The target is the SseB protein N-terminal domain-containing protein from Nocardioides exalbidus; the chain modelled here may be just one domain of it. The binder is a 65-residue minibinder. All structures and outcomes below are computed from models of the two chains together; nothing has been measured.

Target sequence: MRALDTMAELADRLRQHDIHPIVPAADDLSAPLTPAQLVEVKREASRLHFAHIRDPRTSALVVVNPDRHGTPSYVGPNTFAEIAVAFADERAIYLLHDIPTEYEDELRAWGARSFLGSQDGLVSAVAEMKPRDHRHR

Starting design: MSEEELKEIEKYFKEKGLEKLVKKPEGYAKAIIAILKFYMENGIPYSFAKAFKALNYLIEEFKKQ

Backbone model:
């Protein structure tokens, strides 16, 4: 099952819980864009992604991190940046697969939970979350 | 990516008056951003590859119209 197919399945199961699943794999893509347009797209997409993670209604960041190019449980630099934003704003961090070795120290310190490929386990953990607390403190 | 999803993106572009973004290459970066916003607003998982496929679809569809 491809990462986007897995993410679509999880999004359907999680839609009631204010959760945004993210696929961490970088796509190699020929595109009808100039280099300057690619920079513009990457900049604005990052702003949109970070704004979504930081939305007060977002309870958790869910990362679908399958193996990629021989790297188990791959989390790329762009996804790691998104995880850091989630940590900074005190959102839960859920990894569908294992914690990758490259960022292991940070991800463990930040309280990331891994589910060893278990969609059922991840969905159950999300379902047990309380609604995001918006009280001023 | 389903045919229904692509038709919903096409409807979104028509409703928002965004067809001009795909008529010339100068609009393509903004068209991609609009496609990403559509996915985010509707809770649809995406990637850049998926968004670029949707852009190519819109380029061809709005030539026919």
């Amino acid at each position: 099952m491809r990462a986007l197919d897995t993410m679509a399945e999880l999004a359907d199961r999680l839609r009631q819980h204010d959760i945004h699943p993210i696929v961490p794999a970088a796509d190699d893509l020929s595109a009808p864009l100039t280099p300057a347009q690619l920079v513009e797209v990457k900049r604005e997409a990052s702003r949109l992604h970070f704004a979504h993670i930081r939305d007060p209604r977002t309870s958790a960041l869910v990362v679908v991190n399958p193996d990629r190019h021989g790297t188990p449980s791959y989390v790329g630099p762009n996804t790691f940046a998104e995880i850091a934003v989630a940590f900074a704003d005190e959102r839960a961090i859920y990894l569908l697969h294992d914690i990758p070795t490259e960022y292991e120290d940070e991800l463990r310190a930040w309280g990331a939970r891994s589910f060893l490929g278990s969609q059922d386990g991840l969905v159950s953990a999300v379902a047990e979350m309380k609604p995001r607390d918006h009280r001023h403190r | 990516m389903s045919e229904e999803e692509l038709k919903e993106i096409e409807k979104y572009f028509k409703e928002k008056g965004l067809e001009k973004l795909v008529k010339k290459p100068e609009g393509y970066a903004k068209a991609i951003i609009a496609i990403l916003k559509f996915y985010m607003e509707n809770g649809i998982p995406y990637s850049f590859a998926k968004a670029f496929k949707a852009l190519n679809y819109l380029i061809e569809e709005f030539k026919k119209q």

The site on the target is a mostly greasy surface built from two helices and nearby loops. One helix offers L4, M7, A8 and A11; the other runs from Q37 to H52, with V41, A45 and L48 among polar neighbors such as E44 and H49. The loop residues A31, P32 and L33 extend the greasy patch, while R15, H17 and D18 add polar and charged groups at another edge. The binder meets this surface with its third and fourth helices and the loop between them. The starting design is the first current lead.

The first mutant carries F48N and K50R, both on the binder's helix 4. In the lead, F48 packs against the target's V41 and A45, and K50 lies against L4. Predicted affinity is essentially unchanged, so the lead stays. N48 only grazes L29, A45 and H49, while R50 keeps the L4 contact. K50R preserves the positive charge, which probably makes it a mild change; why losing the F48 ring costs so little is not clear from the contacts.

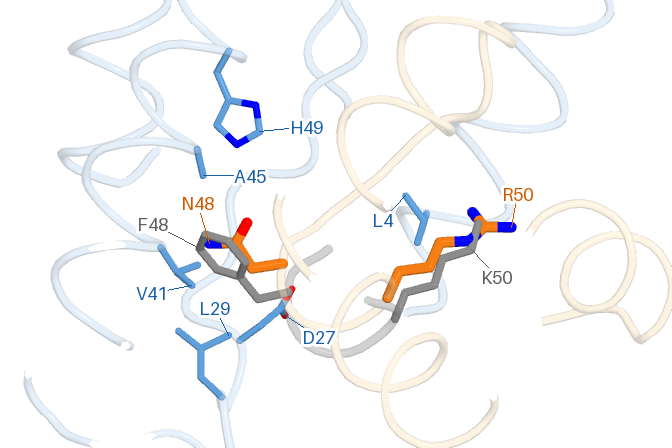
Close-up of F48N and K50R near target residues L4, V41 and A45, with old side chains gray, new ones orange and the target's blue. Here and below, any dashes link polar atoms that lie close in one sampled model; a bond that most other predictions lack is treated as absent in the text.

The next mutant pairs M40L, at the end of helix 3, with Y46W in the following loop. M40 packs on L48 and H49 of the target; Y46 packs on H49 and hydrogen-bonds to it. Again the modelled interaction is about as strong as before, and the lead is kept. L40 covers L48 and H52, whereas W46 makes only slight contact with A45 and H49. Both substitutions keep large, greasy side chains, which may be why the pair is tolerated.

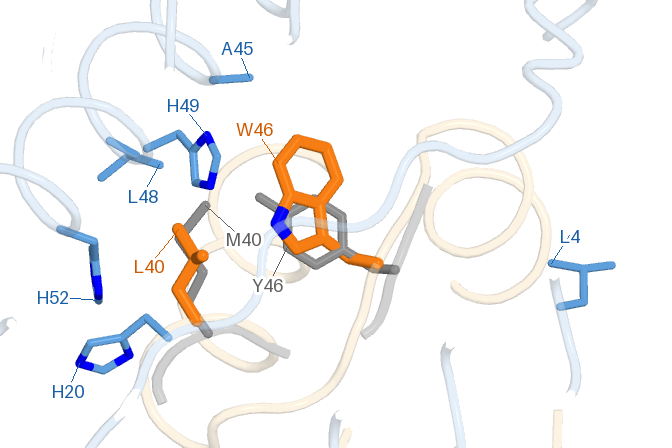
Close-up of M40L and Y46W beside target residues L48, H49 and H52.

Y28D on helix 3 comes together with K50R. Y28 packs on the target's P32, and K50 on L4. The modelled interaction becomes far weaker, and the lead does not change. The model finds no reliable placement for this mutant, so its new contacts cannot be read. K50R was harmless in its earlier pairing, so suspicion falls on Y28D, which likely puts a negative charge where a greasy proline had an aromatic partner.

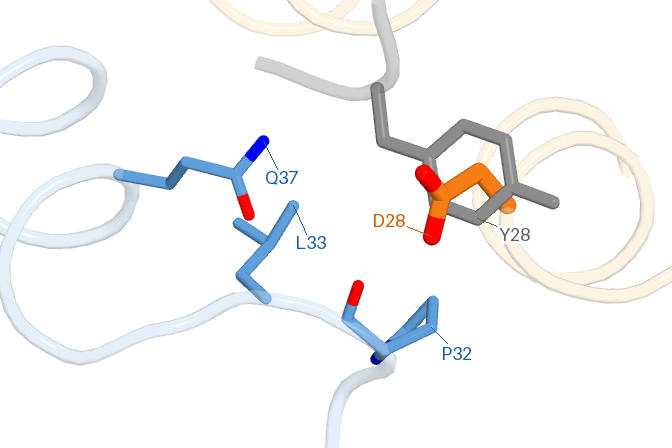
Close-up of Y28D laid onto the earlier design's pose, near target residues P32, L33 and Q37.

A29P and I32F both change helix 3. A29 packs on the target's Q37, and I32 on V41. Predicted affinity rises, and this mutant becomes the current lead. P29 now reaches Q37, E40 and V41, while F32 stays on V41; elsewhere, N56 and I59 of the binder gain contact with P32. The larger side chains plausibly cover more of the target helix, though the pair does not show which substitution matters more.

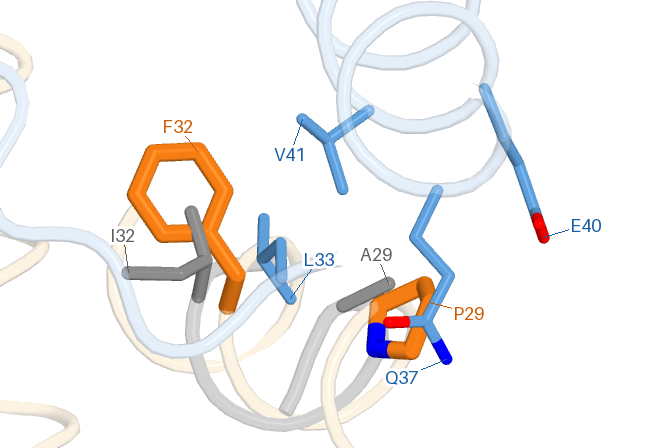
Close-up of A29P and I32F against target residues Q37, E40 and V41.

On that lead, P25D at the start of helix 3 is joined by L55Y on helix 4. The backbone of P25 hydrogen-bonds to Q37 of the target, and L55 packs on P32. Predicted affinity falls steeply, and the lead stands. Neither new residue holds a steady contact, the binder shifts in its modelled position, and Y28 loses P32. A charge at 25 and a bulkier, more polar group at 55 may both fit poorly, but the pair cannot separate them.

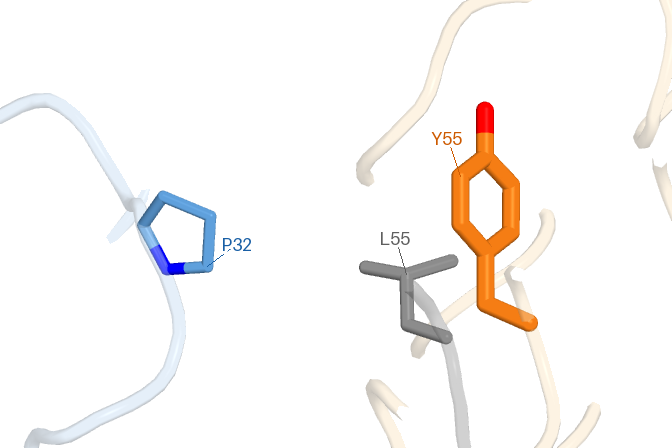
Close-up of L55Y near target residue P32.

Y46L in the loop is tried with I59F on helix 4. Y46 packs on and hydrogen-bonds to the target's H49; I59 packs on P32. The result is a much weaker modelled interaction, and the lead remains. No trustworthy placement emerges, so the new contacts are unknown. Leucine has no polar group with which to replace the tyrosine's hydrogen bond, a likely part of the loss, although I59F may contribute.

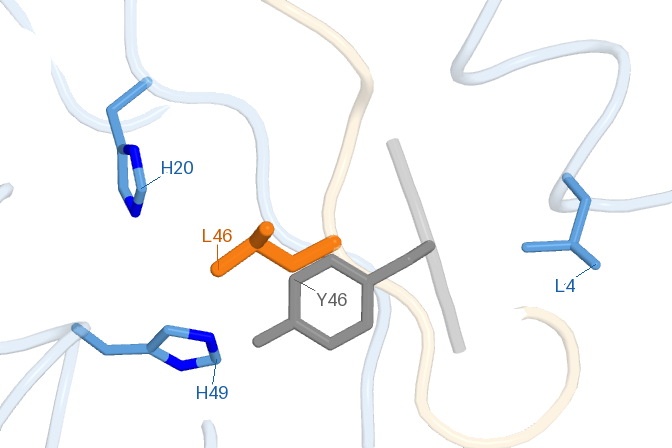
Close-up of Y46L beside target residues L4, H20 and H49.

K37N on helix 3 and A49H on helix 4 follow. K37 lies along the target's L48, while A49 has no steady contact in this lead. Predicted affinity drops, and the mutant is set aside. N37 merely skims L48, H49 finds no steady partner, and P29 loses V41. The shorter asparagine probably covers L48 less well, but the larger side chain at 49 could also be at fault.

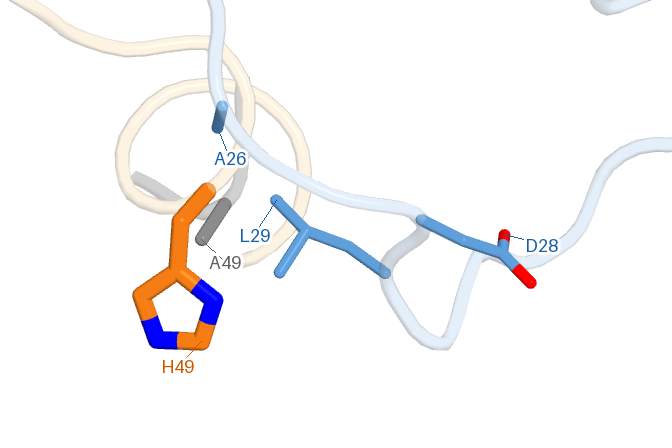
Close-up of A49H near target residues A26, D28 and L29.

Another mutant combines Y46Q in the loop with F48M on helix 4. Y46 again packs on and hydrogen-bonds to H49, while F48 packs on K42 and A45 of the target. The modelled interaction weakens severely, leaving the lead in place. The model gives no dependable arrangement to inspect. Glutamine is polar but lacks an aromatic ring, so loss of the ring at 46 is a reasonable suspect; F48M cannot be cleared.

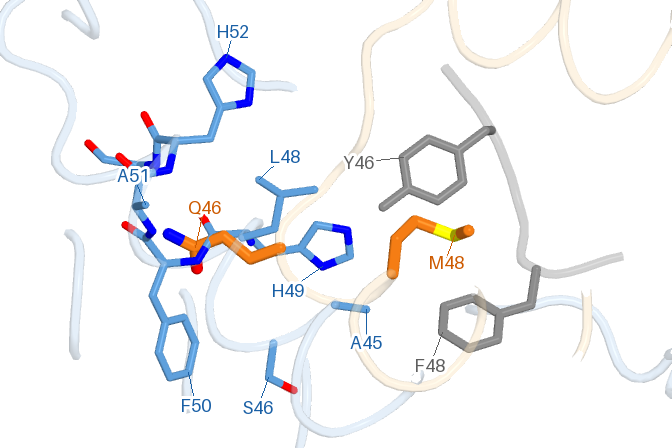
Close-up of Y46Q and F48M laid onto the earlier design's pose, near target residues A45 and H49.

K37V now appears with A49G. As before, K37 rests on the target's L48 and A49 touches nothing steadily. Predicted affinity holds level, with no reason to replace the lead. V37 still packs on L48, and G49 just brushes A26 and D28. A greasy side chain at 37 can apparently stand in for the lysine's contact, and a small residue at 49 does no visible harm.

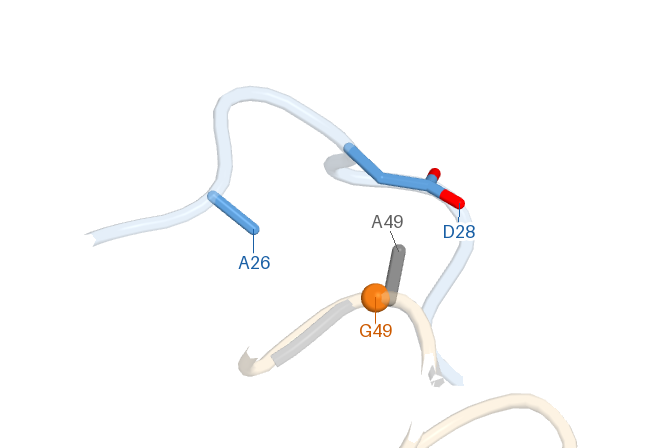
Close-up of A49G near target residues A26 and D28.

M40L returns, this time with A49S. In the current lead M40 packs on L48, H49 and H52 of the target; A49 still lacks a steady contact. The predicted strength barely moves, so the lead is retained. L40 keeps all three partners, and S49 lightly meets D27, D28 and L29. Leucine and methionine are both greasy and similar in size, which fits the even result.

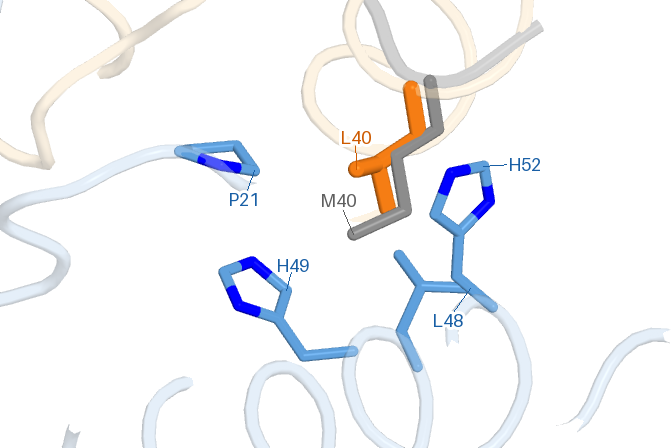
Close-up of M40L against target residues L48, H49 and H52.

S47L in the loop and N56Y on helix 4 both add bulk. S47 hardly reaches the target's L4, and N56 packs on P32. The modelled interaction gets weaker, and the lead survives. Yet L47 now packs on L4, V23 and A26, and Y56 on A31 and P32, while I59 loses P32. More contact does not bring a better prediction here, and the contacts do not explain why.

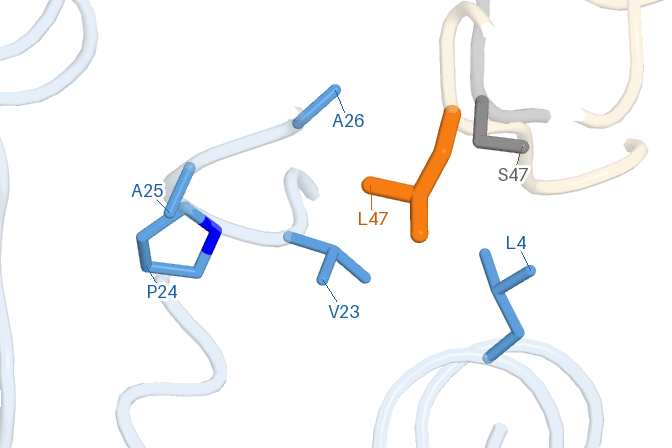
Close-up of S47L near target residues L4, V23 and A26.

I33M on helix 3 is coupled with N56E on helix 4. I33 packs on the target's E44 and A45, and N56 on P32. Predicted affinity climbs, giving a new current lead. M33 keeps both partners and adds L48, while E56 stays on P32. The longer, greasy methionine probably helps by reaching L48, but N56E may share the credit.

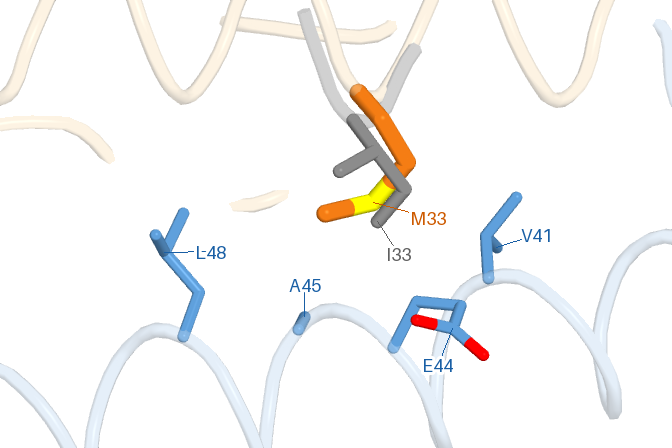
Close-up of I33M against target residues E44, A45 and L48.

L36F on helix 3 and F52W on helix 4 enlarge two greasy side chains. L36 packs on the target's A45; F52 touches D28, A31, P32, L33 and L38. The modelled interaction collapses to a far weaker level, and the lead holds. No credible placement is available to show new contacts. Overcrowding is a plausible cause, since both positions already sit against the target, but it cannot be assigned to either one.

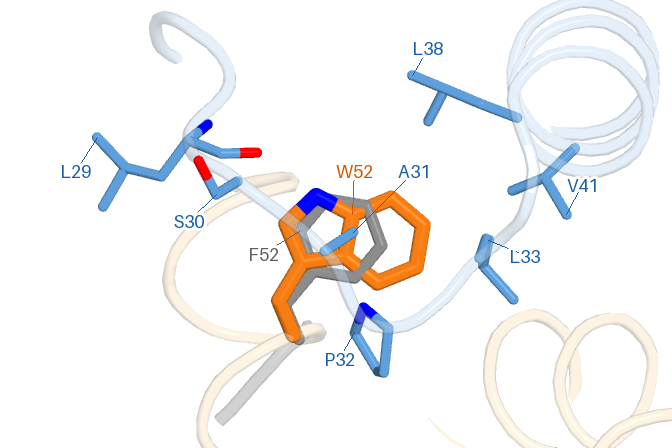
Close-up of F52W near target residues A31, P32, L33 and L38.

G43K is a single substitution in the loop between helices 3 and 4. G43 has only a faint contact with the target's A11. The modelled interaction gets stronger, and the mutant takes over as the current lead. K43 forms a salt bridge with D18, and L36 picks up L48, while F52 gives up P32. With no second edit, the gain belongs to G43K, and the pairing of opposite charges is its likely source.

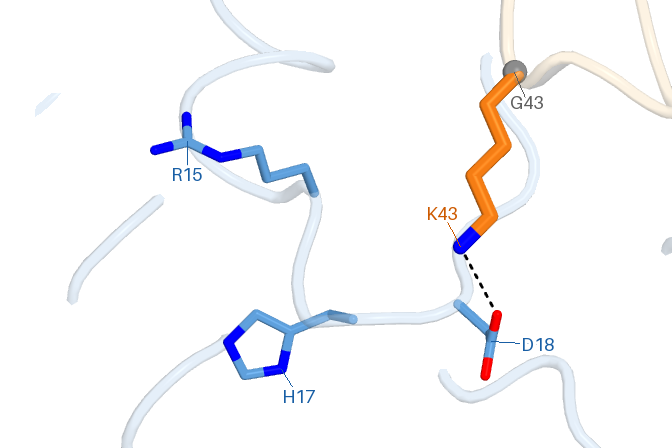
Close-up of G43K near target residues R15, H17 and D18.

M33H on helix 3 is tried with S47G in the loop. M33 packs on E44, A45 and L48 of the target, and S47 just touches L4. Predicted affinity falls a long way; the lead is unaffected. H33 keeps only L48, G47 grazes V23, and K43 trades its salt bridge with D18 for packing on R15. Histidine is more polar than methionine and probably suits this greasy contact less well, though S47G may also matter.

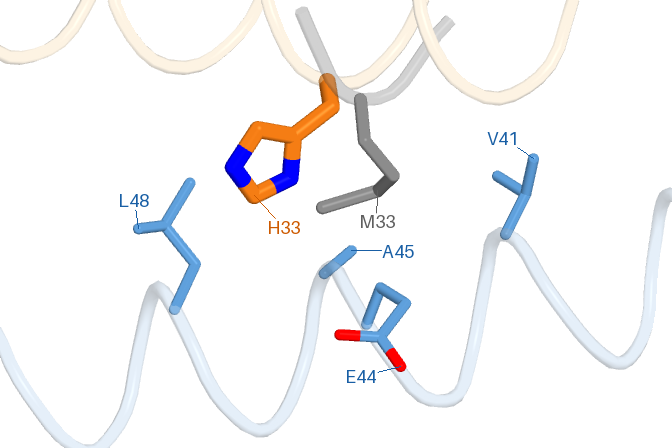
Close-up of M33H near target residues E44, A45 and L48.

E26L, near the start of helix 3, stands alone. E26 makes a marginal contact with the target's Q37. The prediction is for weaker binding, so the lead carries on. L26 has the same marginal contact, and L36 loses L48. The loss belongs to this substitution, but the contacts at 26 do not account for it.

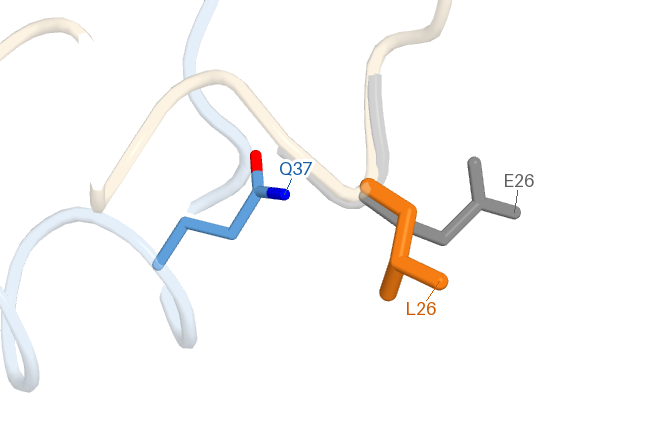
Close-up of E26L beside target residue Q37.

Y28M on helix 3 is paired with K50Y on helix 4. Y28 packs on the target's P32 and L33, and K50 on L4. The modelled interaction is far weaker, and the lead keeps its place. M28 has only loose contact with P32 and L33. Y50 packs on L4 and V23, but K43 loses its salt bridge with D18, its side chain now hydrogen-bonding to the backbone of H17. Methionine lacks tyrosine's ring, a likely handicap at 28, while K50Y remains a possible contributor.

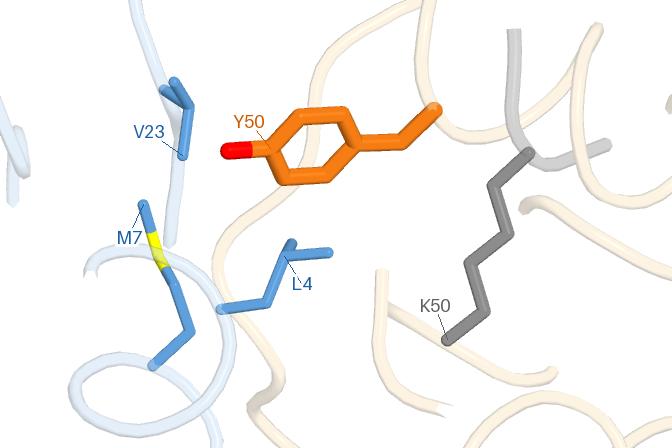
Close-up of K50Y near target residues L4, M7 and V23.

Y28L and M33L both alter helix 3. Y28 packs on P32 and L33; M33 packs on the target's E44, A45 and L48. Predicted affinity plunges, and the lead is unchanged. L28 retains both partners, but L33 keeps only E44, and L36 loses L48. The shorter reach of leucine at 33 may explain part of this, alongside the missing ring at 28.

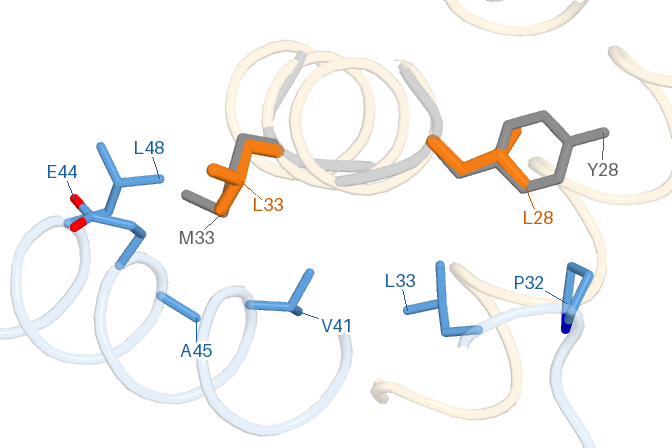
Close-up of Y28L and M33L near target residues P32, L33, E44 and L48.

K43D in the loop is combined with F48I on helix 4. K43 forms the salt bridge with the target's D18, and F48 packs on K42 and A45. The modelled interaction becomes much weaker, and the lead stays put. D43 only skirts R15 and H20, I48 moves to A25, and both L36 and K37 lose L48. Placing a negative charge where K43 paired with D18 is the likeliest problem, though F48I may add to it.

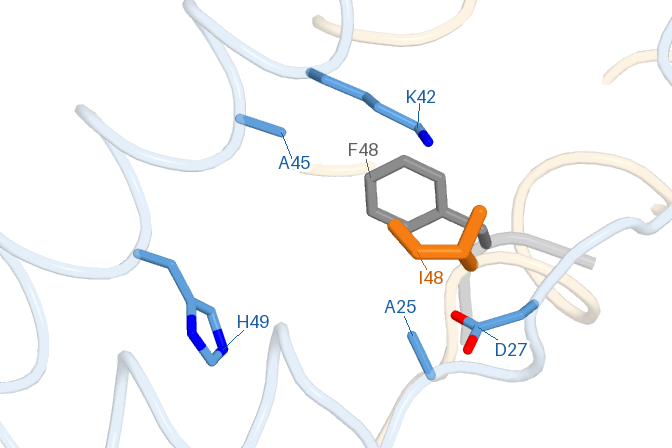
Close-up of F48I near target residues A25, K42 and A45.

The best design overall is therefore the G43K mutant, which carries A29P, I32F, I33M, G43K and N56E relative to the start. Its predicted binding is far stronger than the starting design's, and the model is confident in its placement.

Final design: MSEEELKEIEKYFKEKGLEKLVKKPEGYPKAFMAILKFYMENKIPYSFAKAFKALEYLIEEFKKQ

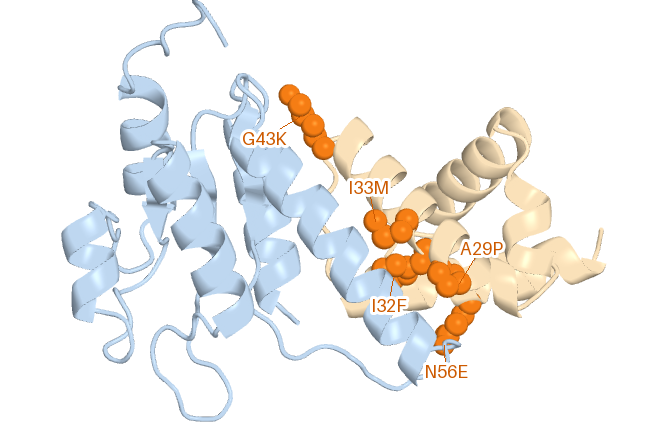
The whole final complex, with the target pale blue, the binder pale orange and the side chains that differ from the start shown as orange spheres.

What this target wants, as far as the predictions go, is a greasy helix 3 laid along its V41, A45 and L48, flanked by an aromatic contact at P32 and a positive charge near D18. They favor proline at 29 and phenylalanine at 32, as a pair, and methionine at 33, where histidine and leucine both appear in much weaker mutants. Leucine does as well as methionine at 40. At 37, valine holds L48 as well as lysine does, while asparagine appears in a weaker pair.

Tyrosine at 28 looks worth keeping: aspartate, methionine and leucine there all coincide with large losses, though always beside another substitution. At 46 the predictions favor an aromatic residue next to H49, since tryptophan is tolerated while leucine and glutamine appear in poor pairs. Lysine at 43 has the clearest support, because it was tested alone; aspartate there accompanies a large loss.

On helix 4, the predictions favor leaving L55 and F52 as they are and keeping 49 small. Position 48 is less clear, as asparagine is tolerated but methionine and isoleucine sit in poor pairs. Arginine at 50 is harmless in one pair, and glutamate at 56 belongs to an improved one. The predictions also advise against leucine at 26, and against extra bulk at 47 for its own sake: added contact there comes with a weaker prediction.